Mutating an antibody against thiamine biosynthesis protein S

The target is thiamine biosynthesis protein S from Rhodymeniophycidae: MKYNIVFVNGQAFNCYQSMCLKDLLIYLNFDTNLVAVEYNKEIINSSFFDAVILKSQDCIEVITIAGGG

The starting antibody Fv, numbered sequentially along each chain, is: VH: QVQLVQSGAEVKKPGASVKVSCKASGYTLDDDTISWVRQAPGQGIEWMGWIIPDEDFTNYAQKVQGRVTMTTDRSTSTAYMDLRSLRSDDTAVYYCARGKYELAPFTRAFFYIDVWGQGTTVTVSS VL: DVVMTQSPLSLPVTLGQPASISCRSSQSLQFQNSPSSLNWFQQRPGQSPRRLIYKVSERASGVPDRFSGSGSGTDFTLKISRVEAEDVGFYYCMQSFQLPFTFGGGTKVEIK

Predicted starting complex, target first:
Amino acid sequence: MKYNIVFVNGQAFNCYQSMCLKDLLIYLNFDTNLVAVEYNKEIINSSFFDAVILKSQDCIEVITIAGGG
Amino acid sequence: QVQLVQSGAEVKKPGASVKVSCKASGYTLDDDTISWVRQAPGQGIEWMGWIIPDEDFTNYAQKVQGRVTMTTDRSTSTAYMDLRSLRSDDTAVYYCARGKYELAPFTRAFFYIDVWGQGTTVTVSS
Amino acid sequence: DVVMTQSPLSLPVTLGQPASISCRSSQSLQFQNSPSSLNWFQQRPGQSPRRLIYKVSERASGVPDRFSGSGSGTDFTLKISRVEAEDVGFYYCMQSFQLPFTFGGGTKVEIK
């Protein structure tokens, strides 16, 4: 089984090949409805979280959006 | 057997740039990291950043972000660190170091450094 | 950034006696139940640093068993059970838990 090294908020994780961004966010206990994500320095709309397939050395910055309006 | 051999000492004035080389022998630069660290006189060790040669991915420490560029030339198995807009507090011994992440089942990945270059003294003075 | 604090700054020891070096991080270096991401390096006089211990307690190849590491979370210790003359130099902890990696300030071990 092959693994990729990805970075989330500067921390390195071994991820399964073909793992999507949404699965990683859930594993790390982020509420995918309440985060802003910068994937390799580009903002990613939450509708793409399950379409982004993680690759080795991906750099992901996750910011929890404060609640409400 | 595995060695990282760095370029010689440099003396620079404030505002100048320095480019330190780090030649690998006994292995081929690939997806292992090359980290750059520095040690100011009488001070501890500061991590400046790293490059992954295979994909030219870099990560720079915020303190040097915007002033540093790390590159590799895989045809000569050489890594480079270019530090611009030098200040007197950039005076240090600069080391390159090979680093690795352990591959493992989905979990936290662990980083370690296993080989260090001999160091390059950079002196920045008026 | 994670701040790494070492103590003591200077550690004079008698040959054959034990030595102990403390390293503390400003935040936990542990993710869930995995080992803490804490490393130790040795820098002998006039030399580059060399790897000593990683993952808190795992000695690098070729490192004598008189060196041991322990701790978890935020508090870590390097011990030398019987100091030898070749152990003189600086010792540094480094966290590799998150970028940027950061080092402790170092501990100078010398024979008195």

All structures and binding effects here are computed, not measured.

The first variant pairs heavy-chain L103Y in CDR-H3 with light-chain L99W in CDR-L3. Neither leucine has known contacts, because the starting antibody cannot be placed reliably on the target. Predicted affinity falls. The placement stays uncertain, offering no structural explanation, and the starting design remains the current lead.

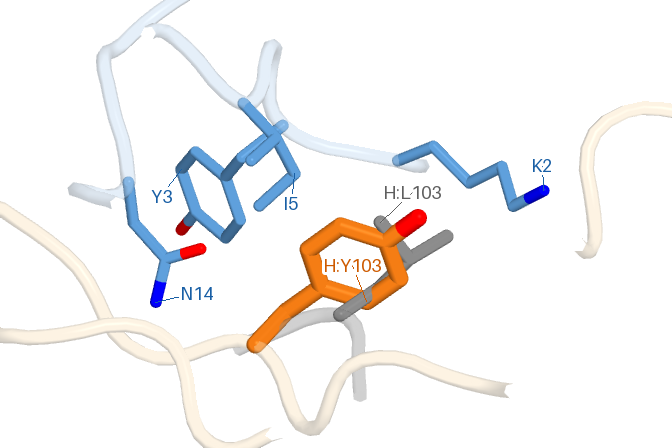
Heavy-chain L103Y near target Tyr3, Ile5 and Asn14, with the old side chain gray, the new one orange and target residues blue. Each close-up shows one of several predicted models, with close polar atoms joined by dashes; the text follows the consensus of the predictions, so the two can differ.

Heavy-chain T107S and light-chain F97Y alter the same loops of that unplaced antibody. The modelled interaction gets stronger, and this becomes the current lead. A defined pose appears, with Ser107 hydrogen-bonding backbone to backbone with target Asn14, and Tyr97 resting against target Gln11. Both partners lie in a strand, which may give the loops an edge to line up on, though either mutation could be responsible.

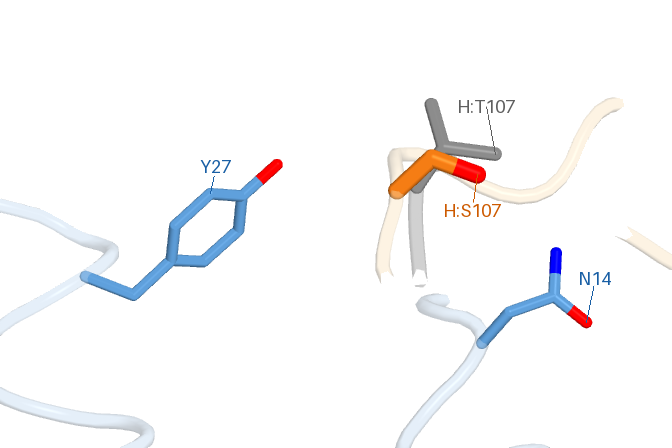
Heavy-chain T107S beside target Asn14 and Tyr27.

Next come heavy-chain R108P and light-chain Q32R. Arg108 hydrogen-bonds to target Gln11 and lies against it and Phe13, while Gln32, in CDR-L1, only grazes target Tyr27 and Asn29. The pair is predicted to improve binding and is kept. Pro108 retains the Phe13 contact, and light-chain Tyr97 takes over hydrogen bonding to Gln11. Arg32 bonds to the backbone of Tyr27, in the target's helix. Arginine's reach and a stiffer CDR-H3 could both contribute.

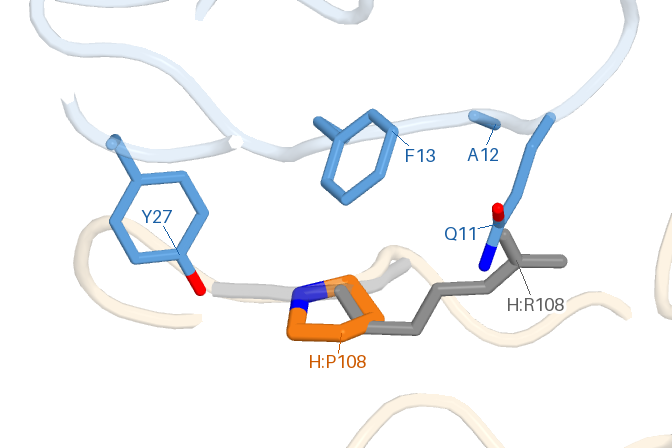
Heavy-chain R108P with target Gln11, Ala12, Phe13 and Tyr27.

Heavy-chain S107I and light-chain R32V replace the residues bonded to target Asn14 and Tyr27, respectively. The modelled interaction weakens, so both are dropped. Ile107 keeps and extends the bonding to Asn14, but Val32 has no lasting contact, as might be expected of a short side chain that cannot donate a hydrogen bond. CDR-H3 also shifts, gaining Ala109 against target Ile5 while Phe106 leaves target Leu24 and Pro108 leaves target Phe13.

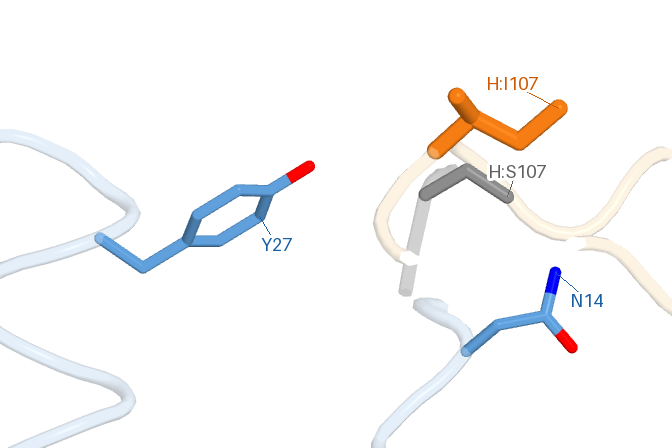
Heavy-chain S107I near target Asn14 and Tyr27.

Three heavy-chain mutations follow: I52Y, Y101W and S107W. Ile52, in CDR-H2, touches target Gln57, Tyr101 covers target Ile5, Phe7 and Ala12, and Ser107 pairs with target Asn14. Predicted affinity drops, and the current lead stands. The new rings at 52 and 101 keep the same partners, but Trp107 trades Asn14 for Tyr27. Heavy-chain Glu102 also loses its bond to Asn14, and Phe106 loses target Cys15 and Met19. The added bulk may push the loop off the strand.

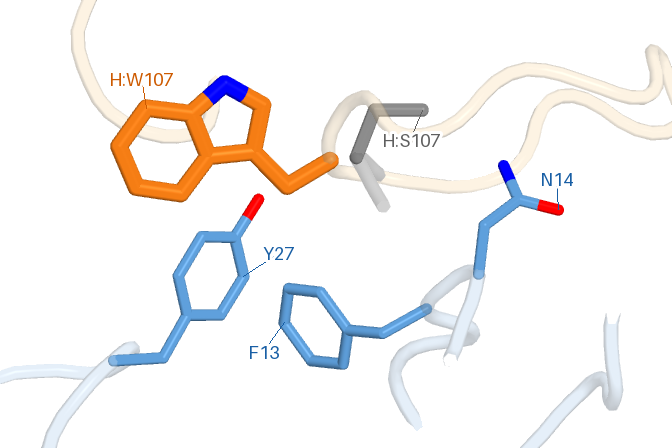
Heavy-chain S107W with target Phe13, Asn14 and Tyr27.

Light-chain R32F and Y97V swap out the side chains that hydrogen-bond to target Tyr27 and Gln11. The modelled interaction gets much weaker, and neither is kept. Phe32 settles on target Leu28 and Val97 still touches Gln11, but both bonds are gone. Light-chain Phe31 moves from Tyr27 toward Gln11, while heavy-chain Phe106 loses target Cys15 and Pro105 gains target Tyr16. Nonpolar contact seems a poor substitute for these polar anchors.

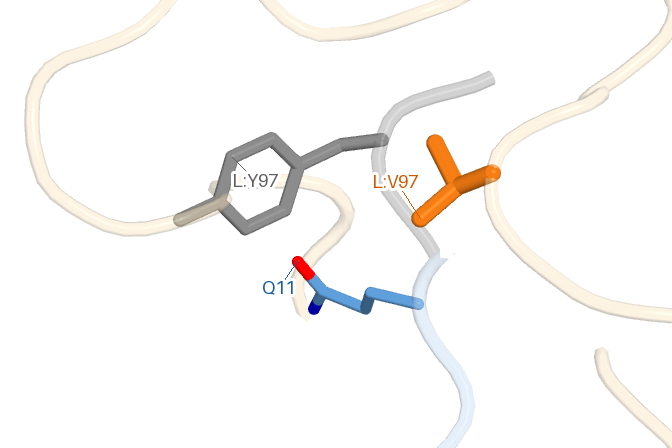
Light-chain Y97V beside target Gln11.

Another variant combines heavy-chain I52T and E55S with light-chain L99W. Ile52 lies against target Gln57, Glu55 skims Ser56 and Gln57, and Leu99 touches target Phe7 while pairing backbones with Gly10. Predicted affinity is essentially unchanged, so the current lead stays. Thr52 and Ser55 only brush Gln57. Trp99 leaves Phe7 for Gly10 and keeps the backbone bond, while light-chain Gln98 gains a bond to the backbone of target Asn9. Gains and losses may cancel.

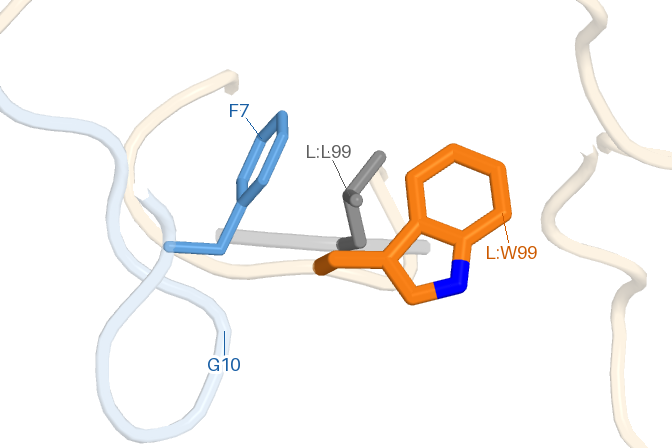
Light-chain L99W near target Phe7 and Gly10.

Heavy-chain P105V changes a proline that grazes target Tyr3 and Asn14, and light-chain Y97R changes the tyrosine bonded to target Gln11. Together they are predicted to impair binding severely and are discarded. Val105 only skims Tyr3, and Arg97 touches Gln11 without a hydrogen bond. Light-chain Gln98 gains contact with Gln11, and heavy-chain Phe106, Pro108 and Ala109 shift as they did with S107I and R32V. Tyrosine may hold its bonding group in a position that flexible arginine does not.

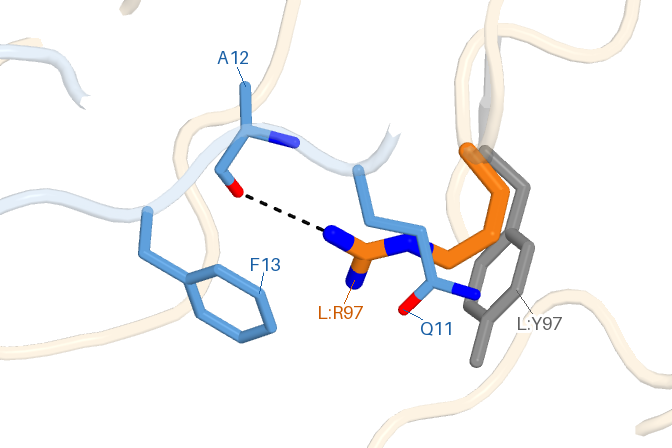
Light-chain Y97R with target Gln11, Ala12 and Phe13.

Heavy-chain P105D and P108D replace the proline near target Tyr3 and Asn14 and the one on target Phe13. Predicted affinity declines, leaving the current lead in place. The aspartates keep the same partners, so the contacts do not explain it. A looser loop, or the cost of putting charge beside aromatic rings, might.

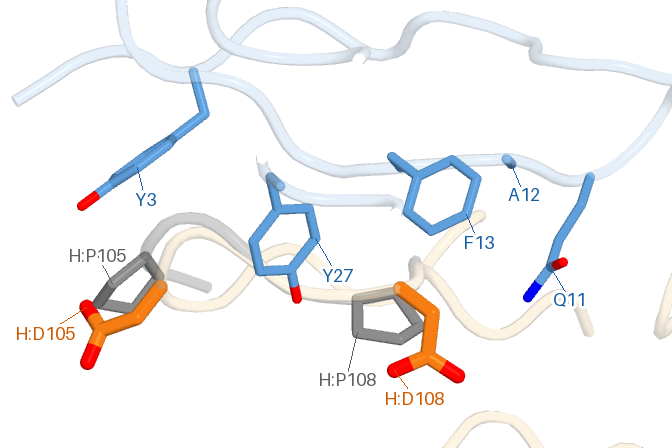
Heavy-chain P108D and P105D with target Tyr3, Gln11, Ala12, Phe13 and Tyr27.

Heavy-chain S107I returns, at the position paired with target Asn14, alongside light-chain F31R. Phe31 nestles against target Phe13, Tyr27 and Leu28. The modelled interaction weakens sharply, and the variant is set aside. No reliable pose remains. Since the earlier variant with Ile107 still had one, suspicion falls on Arg31, which swaps a ring suited to that hydrophobic patch for a charge.

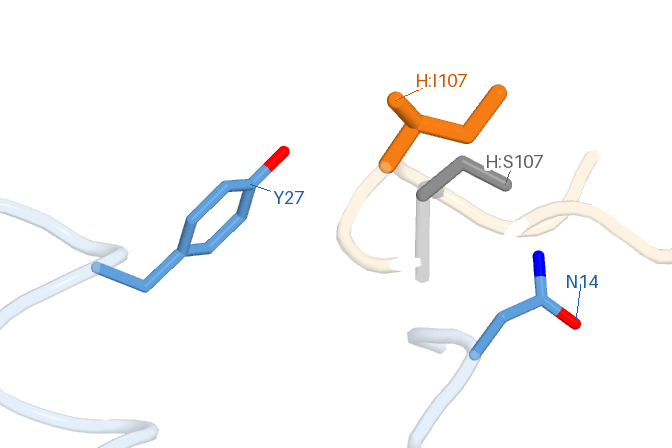
Heavy-chain S107I shown with target Asn14 and Tyr27.

Heavy-chain Y101F removes a hydroxyl from the ring on target Ile5, Phe7 and Ala12, while heavy-chain F111Y adds one to a ring with no lasting target contact. Predicted affinity rises, making this the current lead. Phe101 keeps the same partners, Tyr111 stays off the target, and heavy-chain Pro108 loses its contact with target Phe13. A purely nonpolar ring may suit the greasy strand surface better, though an indirect effect of Tyr111 is possible.

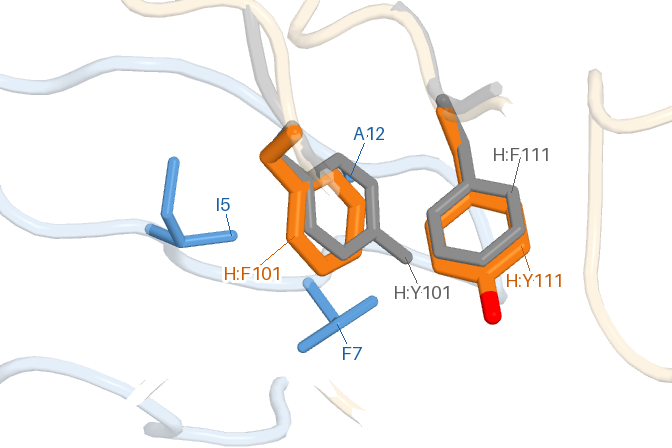
Heavy-chain Y101F and F111Y with target Ile5, Phe7 and Ala12.

In the light chain, Q98K changes a residue that brushes target Asn9, Gly10 and Gln11, and F101Y changes one with no steady partner. The modelled interaction strengthens, and both carry forward. Lys98 now lies against Gly10, while Tyr101 remains out of contact. Lysine's long carbon chain may fit well over a turn where glycine leaves the backbone exposed, but the two mutations are not tested apart.

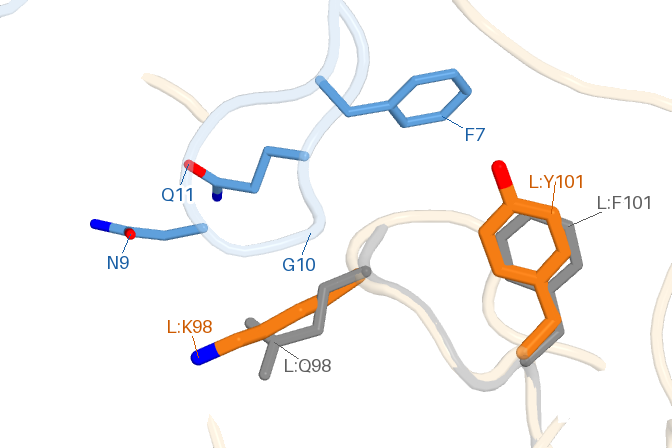
Light-chain Q98K and F101Y with target Phe7, Asn9, Gly10 and Gln11.

Heavy-chain L29F and light-chain S34E alter CDR-H1 and CDR-L1 residues that have no stable contact with the target. Predicted binding holds about level, and neither is adopted. The replacements also stay off the target, which probably explains the indifference.

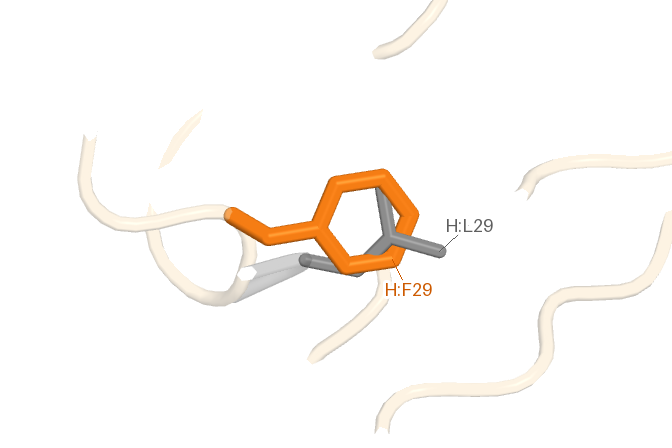
Heavy-chain L29F, with no target residue close enough to draw.

Heavy-chain I52D, F57M and L103G come next. Ile52 and Phe57 both rest on target Gln57, and Leu103 grazes target Tyr3 and Asn14. The set is predicted to impair binding and is dropped. Asp52 hydrogen-bonds to Gln57, Met57 still touches it, and Gly103 only skims Asn14. Heavy-chain Phe106 gains backbone bonds to target Asn14 and Tyr27 but loses Cys15, and Glu102 loses its Asn14 bond. Glycine may loosen the loop, and the new bonds apparently do not compensate.

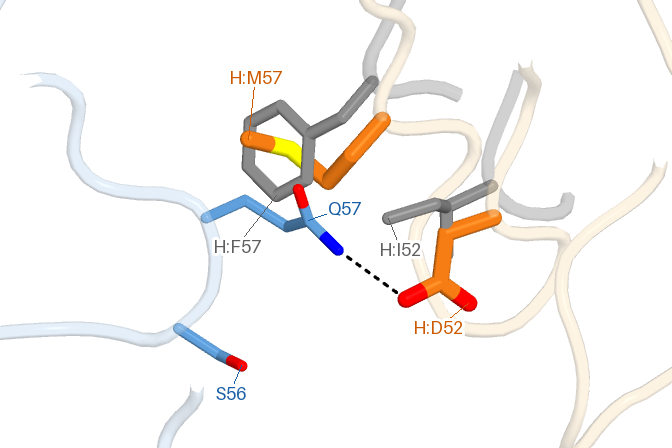
Heavy-chain F57M and I52D near target Ser56 and Gln57.

Heavy-chain D32Y and F110Y put tyrosines in place of two residues without steady target partners. The modelled interaction stays much the same, as does the current lead. Neither tyrosine engages the target, so there is probably little for them to change.

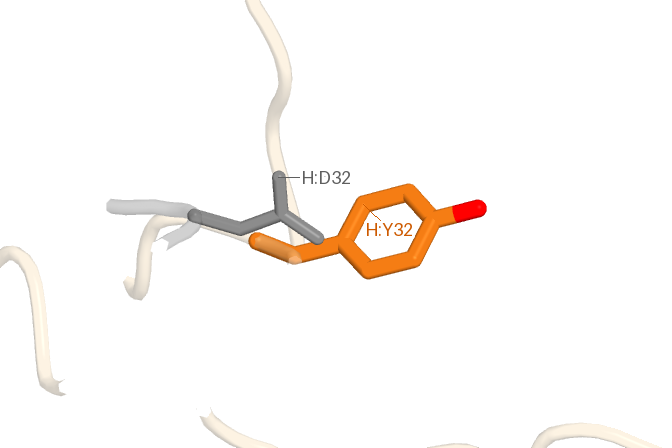
Heavy-chain D32Y, with no target residue near enough to show.

Heavy-chain P105V now joins light-chain R32K. Pro105 lightly touches target Tyr3 and Tyr16, and Arg32 bonds to the backbone of target Tyr27. Predicted affinity falls, and the pair is not kept. Lys32 preserves the bond and also lies against Tyr27, while Val105 only brushes Tyr3. The contacts give no clear cause, though every variant that replaces Pro105 has fared worse, hinting that it shapes the loop.

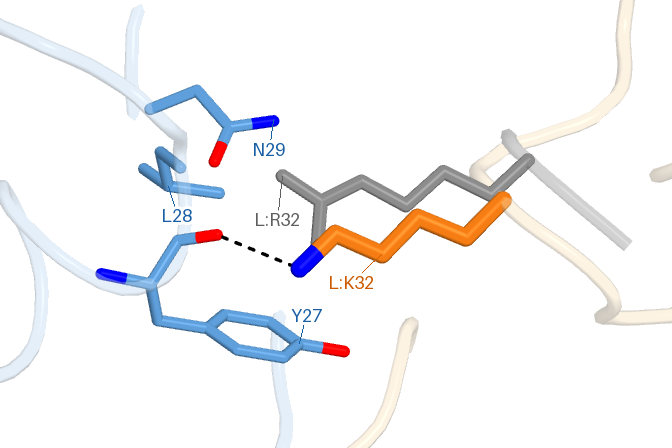
Light-chain R32K with target Tyr27, Leu28 and Asn29.

Heavy-chain I52L, L103K and F106L change, in turn, a residue on target Gln57, one skimming target Tyr3 and Asn14, and a ring spanning target Cys15, Tyr16, Met19, Leu24 and Tyr27. The modelled interaction gets stronger, and all three are kept. Leu52 stays on Gln57, Lys103 reaches target Ile5, and Leu106 retains every partner except Leu24. Lysine's added contact or an easier fit for leucine could account for the gain.

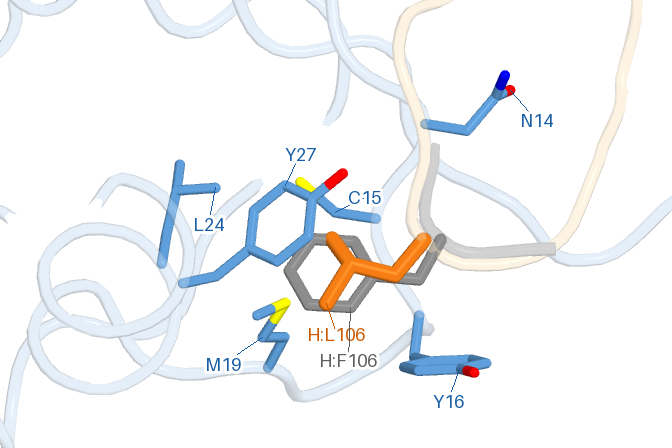
Heavy-chain F106L among target Asn14, Cys15, Tyr16, Met19, Leu24 and Tyr27.

That variant is the best overall, with a confidently modelled interface and far stronger predicted binding than the start. It carries heavy-chain I52L, Y101F, L103K, F106L, T107S, R108P and F111Y, and light-chain Q32R, F97Y, Q98K and F101Y.

Its sequence is: VH: QVQLVQSGAEVKKPGASVKVSCKASGYTLDDDTISWVRQAPGQGIEWMGWILPDEDFTNYAQKVQGRVTMTTDRSTSTAYMDLRSLRSDDTAVYYCARGKFEKAPLSPAFYYIDVWGQGTTVTVSS VL: DVVMTQSPLSLPVTLGQPASISCRSSQSLQFRNSPSSLNWFQQRPGQSPRRLIYKVSERASGVPDRFSGSGSGTDFTLKISRVEAEDVGFYYCMQSYKLPYTFGGGTKVEIK

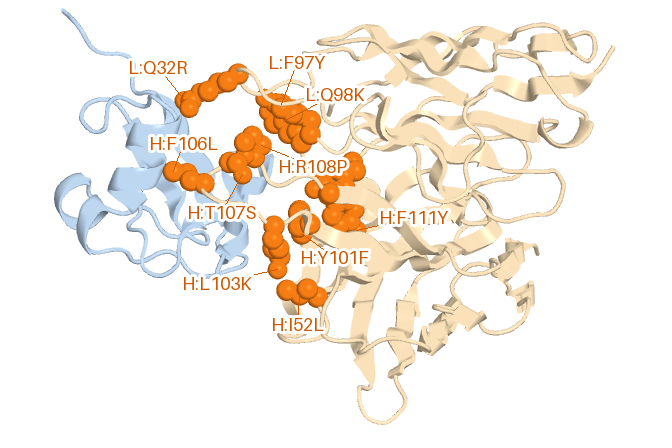
The final complex, with the target pale blue, the antibody pale orange and mutated side chains as orange spheres.

The predictions favor a CDR-H3 that follows the target's strand. Heavy-chain Ser107 and Ala109 pair backbones with target Asn14 and Ala12, and the backbone of Glu102 also bonds to Asn14. Small side chains at 107 and 109 and prolines at 105 and 108 appear to suit this shape. Hydrophobic surfaces call for nonpolar partners: heavy-chain Phe101 on target Ile5, Phe7 and Ala12, and Leu106 on target Cys15, Tyr16, Met19 and Tyr27. Around them, heavy-chain Trp50 touches target Phe7, Lys103 touches Ile5, and Leu52 and Phe57 flank Gln57.

In the light chain, the predictions favor aromatic Phe31 on target Phe13, Tyr27 and Leu28, Arg32 bonding to the Tyr27 backbone, and Tyr97 bonding to Gln11, with Lys98 and Leu99 at the Gly10 turn. Because mutations always come in groups, each preference is an inference. The modelled results argue against bulk at heavy-chain 107, replacing the CDR-H3 prolines, charge at light-chain 31, and giving up the hydrogen bonds at light-chain 32 and 97.